Biochemist: A leucine on a beta strand lies at the heart of this site on our target, a DUF1488 domain-containing protein from Paraburkholderia. The binder is a nanobody.

The target sequence is: MDITFPPSVPQYDAQCYTLVFPVCVDGKRIECGITAEALEDHFGARSVRETDLVEAFDEHRHAIEDTAVTLIRATRGAPVLLHSGVFRVYGS

The starting binder is: EVQLVESGGGVVQPGRSLRLSCAASGFAISAYMMHWVRQAPGKGLEWIGNIDDGGTTYYNPSLKSLVTISRDDSTNTLYLQMNSLRAEDTAIYYCAREDVKTTSGSWFFFMGSWGKGTLVTVSS

In silico complex, binder last:
């Protein structure tokens, strides 16, 4: 299973407090999300304002993408949400 | 209240086998995709495998020959059988329940409920 992350600006869904970013899985584009709470709790977002969330995402993009790979493999290529609980170990 | 409690961890010698348990309460494990995930010291999360609501199992290809996931619906308990244990299998082992969230016509999968984990140490 080949997983790659297209360079893109993540898009904020304010109704769901979720920052959405694209992923390519075996050539097929899917969407993944990370919650505002996860960005605040684990990646230093100053607030739930979009600019603060995007800044935290960009600063920690590689760590976020590495965790997304794990969940994408667990769901066999499905769209995944990175919730605070998935980052609980070793400060990820 | 949804609760997951792992047990069965401990110190084992290389080459031995170990069976971990995950006791669930507040929901029926037969109604959800249930996962085993581990984290070794200094490493990120590694997905081990899952069992779906129909009892079909799926495994991380790198671990498939070493692990077996099963469940007992009458005791609401998920199991992980591990064989031929090696030092690199030293980790905290978690069970997790898969949940789905919908946003604006899209759906996402996530691990919504986790146990606190059980430590397995493989050492001579």
């Amino acid at each position: 299973m080949d997983i790659t992350f297209p360079p893109s600006v993540p898009q904020y869904d304010a109704q769901c407090y979720t920052l959405v970013f694209p992923v390519c899985v075996d050539g097929k584009r899917i969407e993944c999300g990370i919650t505002a709470e996860a960005l605040e709790d684990h990646f230093g977002a100053r607030s739930v304002r979009e600019t603060d969330l995007v800044e935290a995402f960009d600063e920690h993009r590689h760590a976020i993408e590495d965790t997304a790979v794990t969940l994408i493999r667990a769901t066999r290529g499905a769209p995944v949400l990175l919730h605070s609980g998935v980052f609980r170990v070793y400060g990820s | 209240e949804v609760q997951l409690v792992e047990s069965g961890g401990g110190v084992v010698q290389p080459g031995r086998s170990l069976r971990l348990s995950c006791a669930a309460s507040g929901f029926a494990i037969s109604a959800y995709m249930m996962h085993w995930v581990r984290q070794a010291p200094g490493k990120g999360l590694e997905w081990i495998g899952n069992i779906d609501d129909g009892g079909t199992t799926y495994y991380n290809p790198s671990l498939k020959s070493l692990v077996t996931i099963s469940r007992d619906d009458s005791t609401n308990t998920l199991y992980l059988q591990m064989n031929s244990l090696r030092a690199e299998d030293t980790a905290i082992y978690y069970c997790a329940r898969e949940d789905v969230k919908t946003t604006s016509g899209s759906w996402f999968f996530f691990m919504g409920s986790w146990g606190k984990g059980t430590l397995v140490t493989v050492s001579s």

How do they meet?

Structural biologist: Nothing here is measured in a lab; structures and outcomes alike are computed predictions. Numbering each chain sequentially, with no antibody scheme, that leucine is target Leu81. The binder's CDR3 loop runs alongside it, pairing backbone to backbone. CDR1 and CDR2 meet target Ala74 and Arg76, and the framework covers target Val86, Arg88, Val89 and Tyr90.

Biochemist: Would you expect Phe109 to Arg, in CDR3, to help this binder engage the target?

Structural biologist: Yes, it should help, and it is carried forward. The phenylalanine rests on target Ala78 and makes backbone hydrogen bonds with target Pro79 and Leu81. Arginine keeps all that and also reaches target Thr75, while binder Trp114 gains contact with target Arg88. A long chain with a polar tip may suit this partly polar spot.

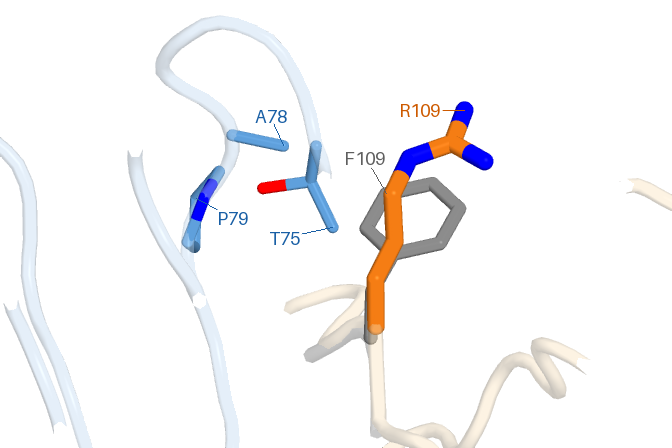
Binder Phe109 to Arg, with the old side chain gray, the new one orange, and target Thr75, Ala78 and Pro79 blue. These views use one predicted model apiece and draw its polar contacts as dashes; the text counts only contacts that most of the models share.

Biochemist: Does Thr103 to Tyr, also in CDR3, give better predicted affinity than the best design so far?

Structural biologist: No, about equal, so threonine stays. Either side chain lies against target Cys16. The ring finds no additional partner, and binder Ser104 loses its hydrogen bond to target Asp13.

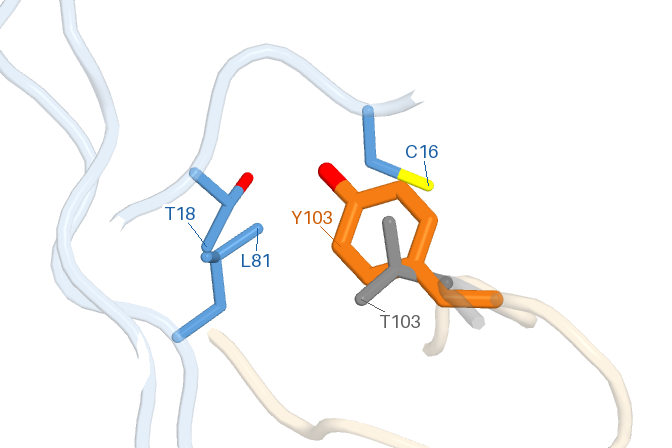
Binder Thr103 to Tyr, with target Cys16, Thr18 and Leu81.

Biochemist: Which way does the predicted affinity move with Met111 to Leu, in CDR3?

Structural biologist: Upward, and the edit is kept. Methionine only grazes target Ala74, whereas the leucine's backbone forms a hydrogen bond to target His83. Since that bond comes from the main chain, I infer that the branched side chain helps seat the loop.

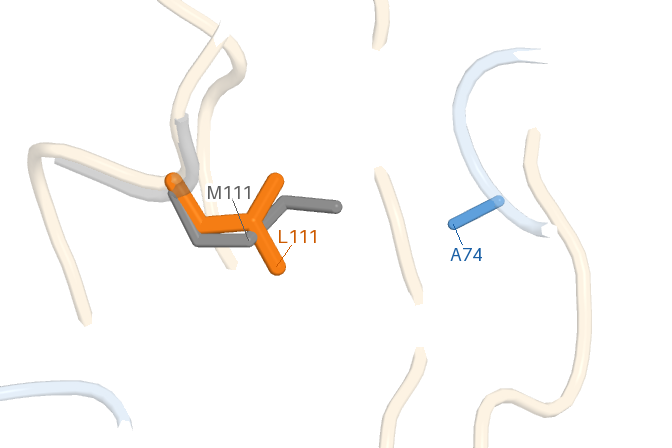
Binder Met111 to Leu, with target Ala74.

Biochemist: Would you expect Gly112 to Leu, next door, to help engagement?

Structural biologist: No, it should hinder it, so glycine stays. Both residues merely brush target His83, so the added bulk earns no packing. Binder Gln39 also loses a hydrogen bond to the backbone of target Tyr90, though that need not be the cause.

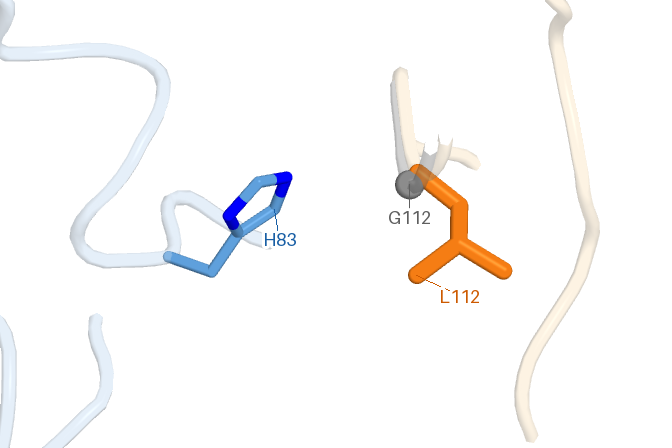
Binder Gly112 to Leu, beside target His83.

Biochemist: Do Glu98 to Tyr and Trp107 to Ile, together in CDR3, improve predicted affinity over the best design so far?

Structural biologist: No, it is far poorer, and neither is kept. Beforehand, the glutamate just touches target Thr75 and the tryptophan just touches target Pro79. Afterward, the binder cannot be placed with confidence. Such light contacts don't explain so large a loss; perhaps one of these residues supports the loop's shape.

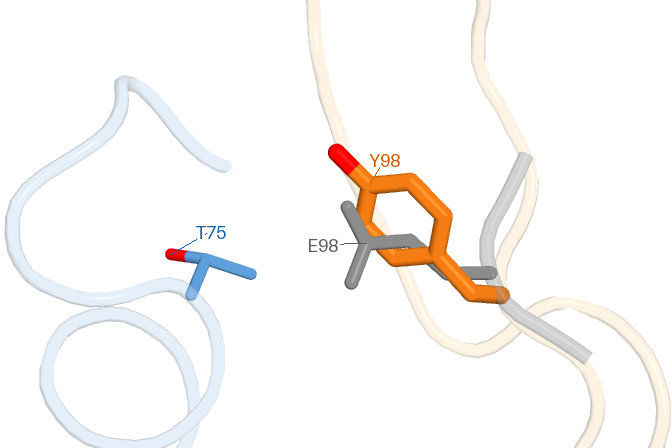
Binder Glu98 to Tyr, with target Thr75.

Biochemist: Where does the computed affinity go with Glu98 to His plus Lys101 to Trp?

Structural biologist: Sharply downward, so both are dropped. The lysine, also in CDR3, lies against target Leu81 before the change, and the edited binder has no reliable docking position. Replacing binder Glu98 is common to this design and the previous one, which makes it a suspect, but neither design isolates it.

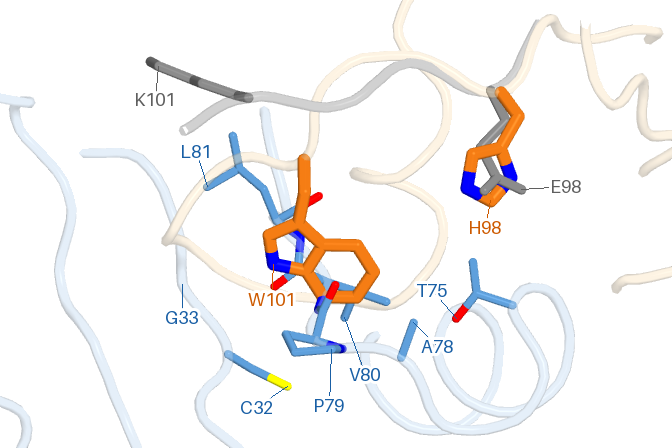
Binder Lys101 to Trp and Glu98 to His, laid onto the earlier design's pose, with target residues including Thr75, Pro79 and Leu81.

Biochemist: Should Phe108 to Trp, in CDR3, help the binder engage?

Structural biologist: No, predicted engagement seems unaffected, and phenylalanine stays. It sits across target Glu31, Cys32, Pro79, Val80 and Leu81. Tryptophan gives up target Cys32, reaches target Thr18 and Val20, and hydrogen bonds to the backbone of target Glu31. The patch apparently accepts a larger aromatic ring without rewarding it.

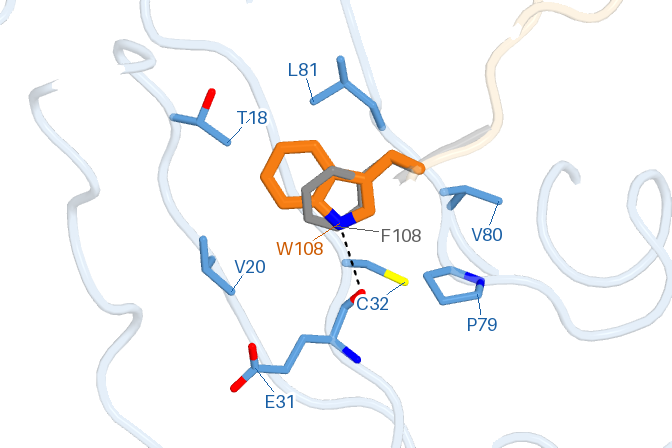
Binder Phe108 to Trp, with target Thr18, Val20, Glu31, Cys32 and Pro79 through Leu81.

Biochemist: Does Ser106 to Arg, in the same loop, give better predicted affinity than the best design so far?

Structural biologist: Yes, far better, and it is carried forward. Serine scarcely reaches target Glu31. Arginine forms salt bridges with target Asp13 and Glu31 and lies against target Val20, so it probably supplies both the length and the charge this acidic patch needs. Binder Phe108 also trades contact with target Glu31 for target Gly33.

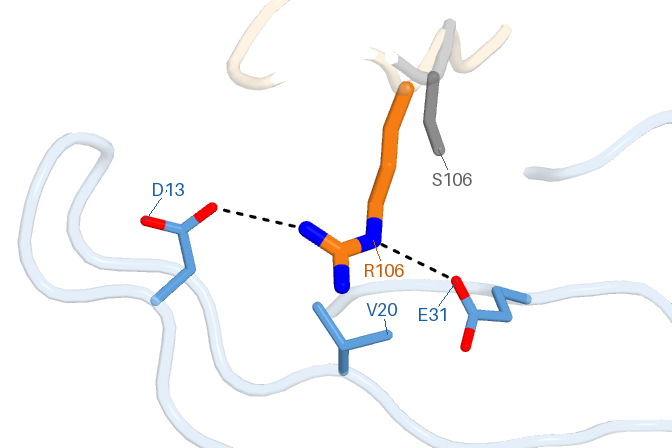
Binder Ser106 to Arg, with target Asp13, Val20 and Glu31.

Biochemist: Which direction does the modelled affinity take with Arg106 to Gln and Arg109 to Ile?

Structural biologist: Downward, so both arginines stay. Glutamine still touches target Glu31 but loses the salt bridges and the contact with target Val20. Isoleucine preserves the backbone pairing and the packing against target Thr75 and Ala78. That points to binder position 106 as the likelier cause, although the edits come together.

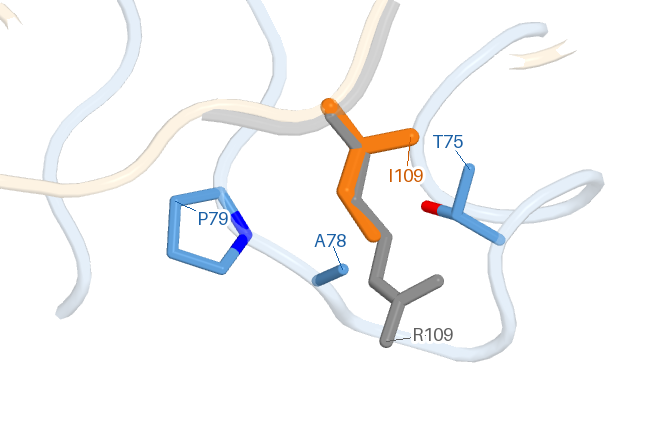
Binder Arg109 to Ile, with target Thr75, Ala78 and Pro79.

Biochemist: Would you expect Phe108 to Asn to help engagement?

Structural biologist: No, it should hinder it severely, and phenylalanine remains. The ring covers target Cys32, Gly33, Pro79, Val80 and Leu81, whereas asparagine yields no trustworthy arrangement of the complex. A small polar amide presumably cannot cover this largely hydrophobic surface as phenylalanine and tryptophan do.

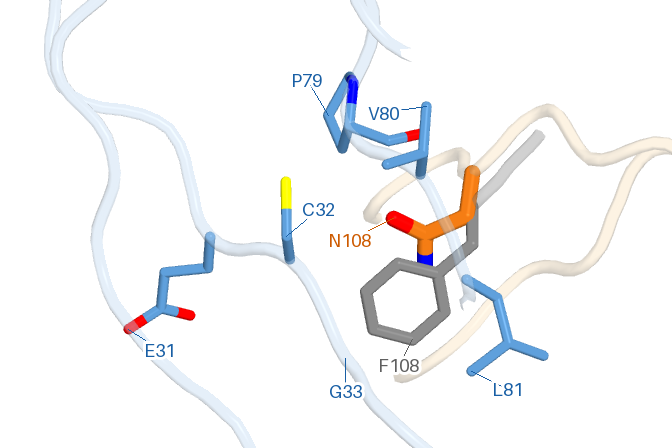
Binder Phe108 to Asn, laid onto the earlier design's pose, with target Glu31 through Gly33 and Pro79 through Leu81.

Biochemist: Do Thr103 to Leu and Phe110 to Leu, both in CDR3, beat the best design so far on predicted affinity?

Structural biologist: Yes, and both are kept. Binder Leu103 retains the threonine's contact with target Cys16 and adds target Leu81. Binder Leu110 sits against target Leu81 and His83, just as the phenylalanine does. The pair may fit more snugly around the target's leucine, but neither edit can take the credit alone.

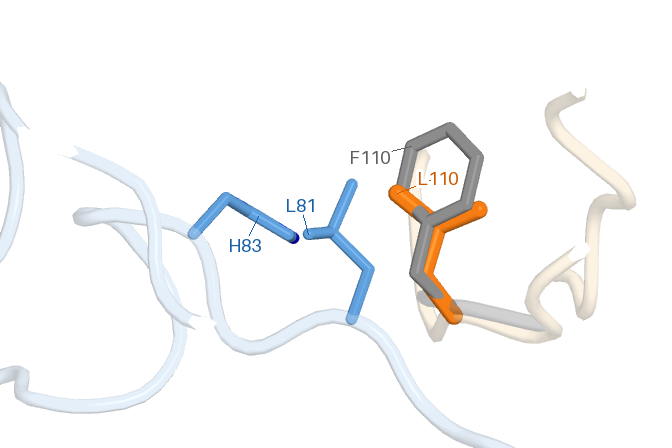
Binder Phe110 to Leu, with target Leu81 and His83.

Biochemist: Which way does the predicted affinity move with Ala31 to Asp, in CDR1?

Structural biologist: Nowhere; it stays put, and alanine is retained. Neither residue makes a lasting contact with the target, so the new charge seems to have nothing there to attract or repel.

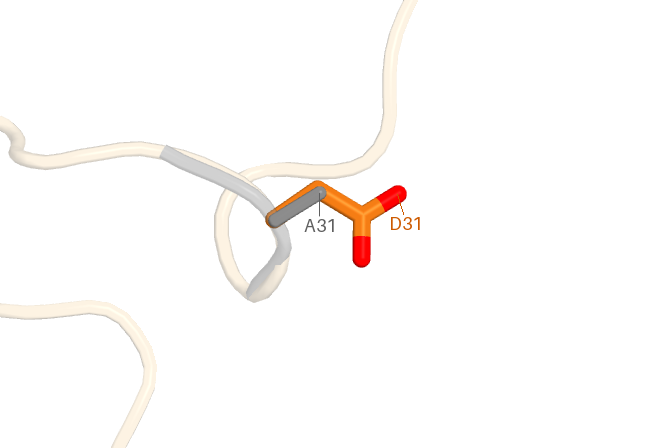
Binder Ala31 to Asp, with no target residue near enough to draw.

Biochemist: Should Phe108 to Tyr with Gly112 to Gln help the binder engage?

Structural biologist: No, modelled engagement looks unchanged, and neither is adopted. Tyrosine covers the same target patch as phenylalanine, and glutamine, like glycine, only skims target His83. Binder Asn50 loses its hydrogen bond to the backbone of target Ala74. In this pairing at least, binder position 112 need not be glycine.

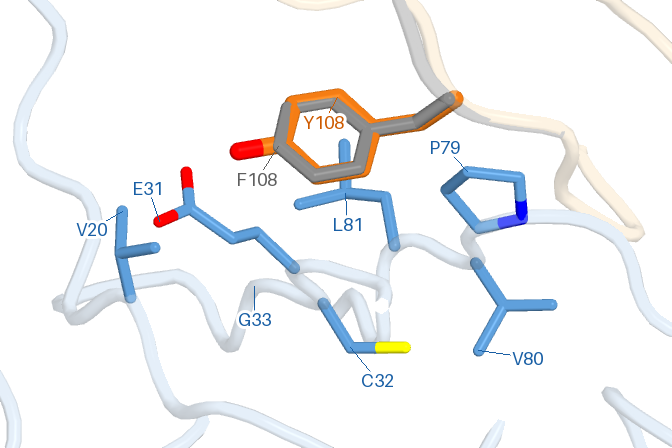
Binder Phe108 to Tyr, with target Val20, Glu31 through Gly33 and Pro79 through Leu81.

Biochemist: Does Leu110 to Gln give better computed affinity than the best design so far?

Structural biologist: No, about equal, so leucine stays. Glutamine lies against the same target Leu81 and His83, suggesting that this position tolerates polarity. Elsewhere, binder Lys101 picks up contact with target Leu81, and binder Gln39 loses its bond to the backbone of target Tyr90.

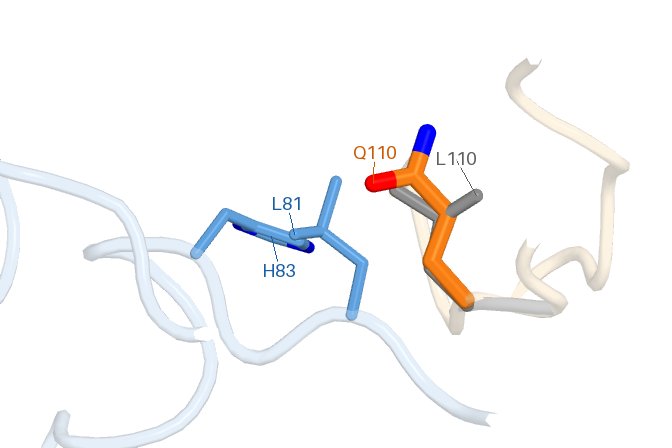
Binder Leu110 to Gln, with target Leu81 and His83.

Biochemist: Where does the predicted affinity go with Arg106 to Glu and Leu110 to Phe?

Structural biologist: Downward, and both are dropped. Glutamate gives up the salt bridges and puts a negative charge near target Glu31, where repulsion is likely. Phenylalanine keeps the leucine's contacts, but binder Leu103 and Phe108 both come away from target Leu81. The charge reversal is a plausible cause, though the restored ring may contribute.

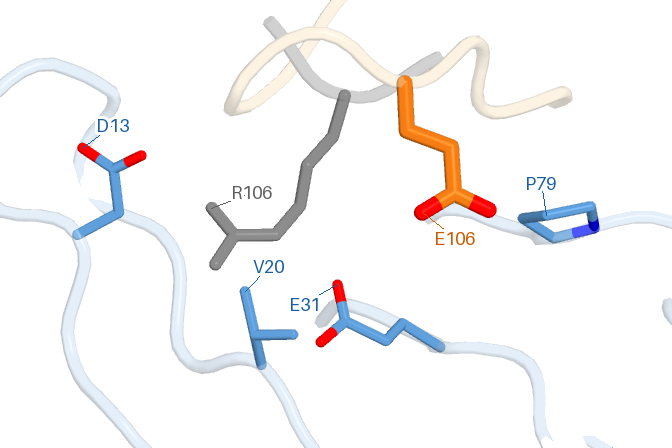
Binder Arg106 to Glu, with target Asp13, Val20, Glu31 and Pro79.

Biochemist: Would you expect Leu103 to Tyr to help engagement?

Structural biologist: No, it should make little difference, and leucine remains. Tyrosine keeps target Cys16 but loses target Leu81, and binder Ser104 again loses its bond to target Asp13. Neither lost contact appears essential, which cautions against crediting binder Leu103 for the earlier paired gain.

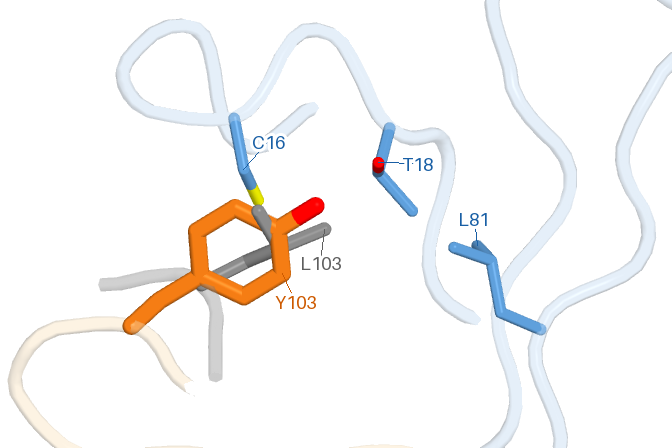
Binder Leu103 to Tyr, with target Cys16, Thr18 and Leu81.

Biochemist: Do Met33 to Ser in CDR1 and Trp107 to Arg in CDR3 give better predicted affinity than the best design so far?

Structural biologist: Yes, better, and both are carried forward. Methionine grazes target Arg76, while serine makes no consistent contact. Tryptophan by now rests on target Ala78 and Pro79, while arginine only brushes that proline. Binder Asn50 switches its hydrogen bond from the backbone of target Ala74 to target Arg76, and binder Gln39 loses its bond to target Tyr90. The smaller serine might make room for that switch, but the contacts don't clearly explain the gain, and neither edit is isolated.

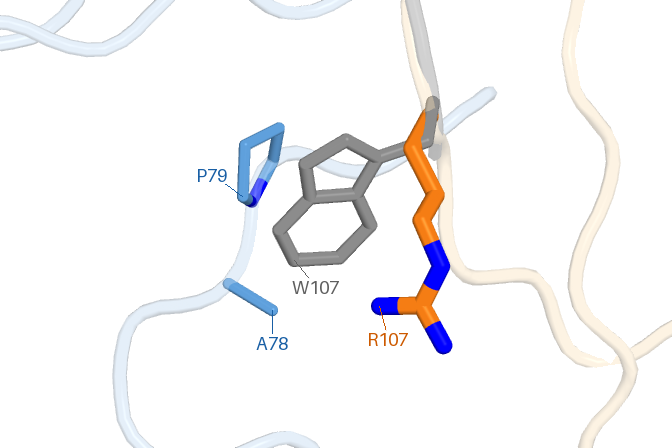
Binder Trp107 to Arg, with target Ala78 and Pro79.

Biochemist: Which direction does the modelled affinity take with Tyr58 to Leu, in CDR2?

Structural biologist: Downward, so tyrosine stays. Both side chains lie against target Arg76, so contact alone doesn't explain it. An aromatic ring can interact favorably with arginine's flat, positively charged tip, and leucine may be a poor substitute in that role.

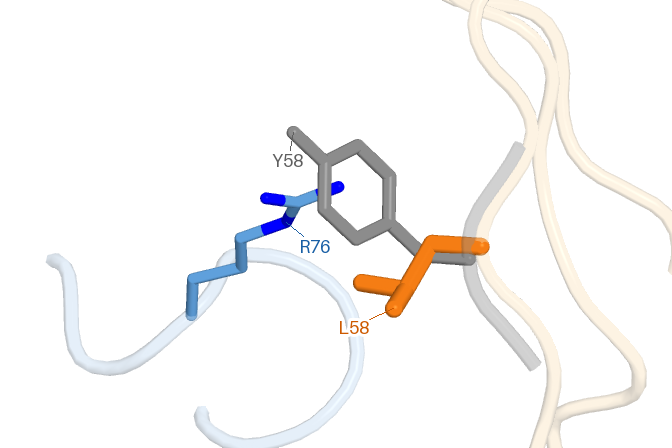
Binder Tyr58 to Leu, with target Arg76.

Biochemist: Would you expect Asn50 to Gln in CDR2, with Arg107 to Thr, to help engagement?

Structural biologist: No, predicted engagement seems unaffected, and neither is kept. Glutamine bonds to the backbone of target Ala74 in place of the asparagine's bond to target Arg76. Threonine, like arginine, hardly meets target Pro79, and binder Leu103 loses contact with target Leu81. A positive charge at binder position 107 appears dispensable here.

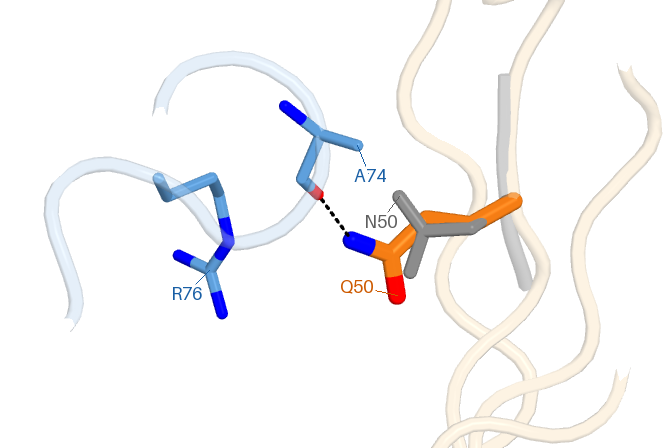
Binder Asn50 to Gln, with target Ala74 and Arg76.

Biochemist: Which design ranks highest overall?

Structural biologist: The one combining Met33 to Ser, Thr103 to Leu, Ser106 to Arg, Trp107 to Arg, Phe109 to Arg, Phe110 to Leu and Met111 to Leu. It is predicted to engage the target far better than the start, with a confidently modelled interface.

Its sequence is: EVQLVESGGGVVQPGRSLRLSCAASGFAISAYSMHWVRQAPGKGLEWIGNIDDGGTTYYNPSLKSLVTISRDDSTNTLYLQMNSLRAEDTAIYYCAREDVKTLSGRRFRLLGSWGKGTLVTVSS

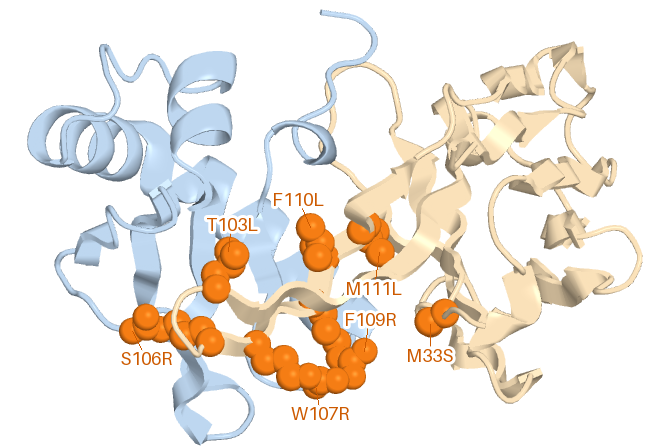
The whole final complex, with the target pale blue, the binder pale orange and the side chains that differ from the start as orange spheres.

Biochemist: So what does this target want from a binder?

Structural biologist: The predictions favor a CDR3 that pairs its backbone with target Pro79 and Leu81 and lays an aromatic ring, from binder position 108, over the neighboring hydrophobic patch. They strongly favor arginine at binder position 106, which in the final complex keeps its salt bridge with target Glu31 and its packing against target Val20. In the binder they also prefer arginine to phenylalanine at 109, leucine to methionine at 111, and tyrosine to leucine at 58, facing target Arg76. The binder's leucines at 103 and 110 are favored as a pair, as are its Ser33 and Arg107, though 103, 107 and 110 tolerate alternatives.

The predictions argue against a small polar residue at binder position 108, a short, neutral or acidic one at 106, and leucine at 112. They also counsel caution in replacing binder Glu98, since both designs that change it, each alongside another edit, lose a dependable fit to the target.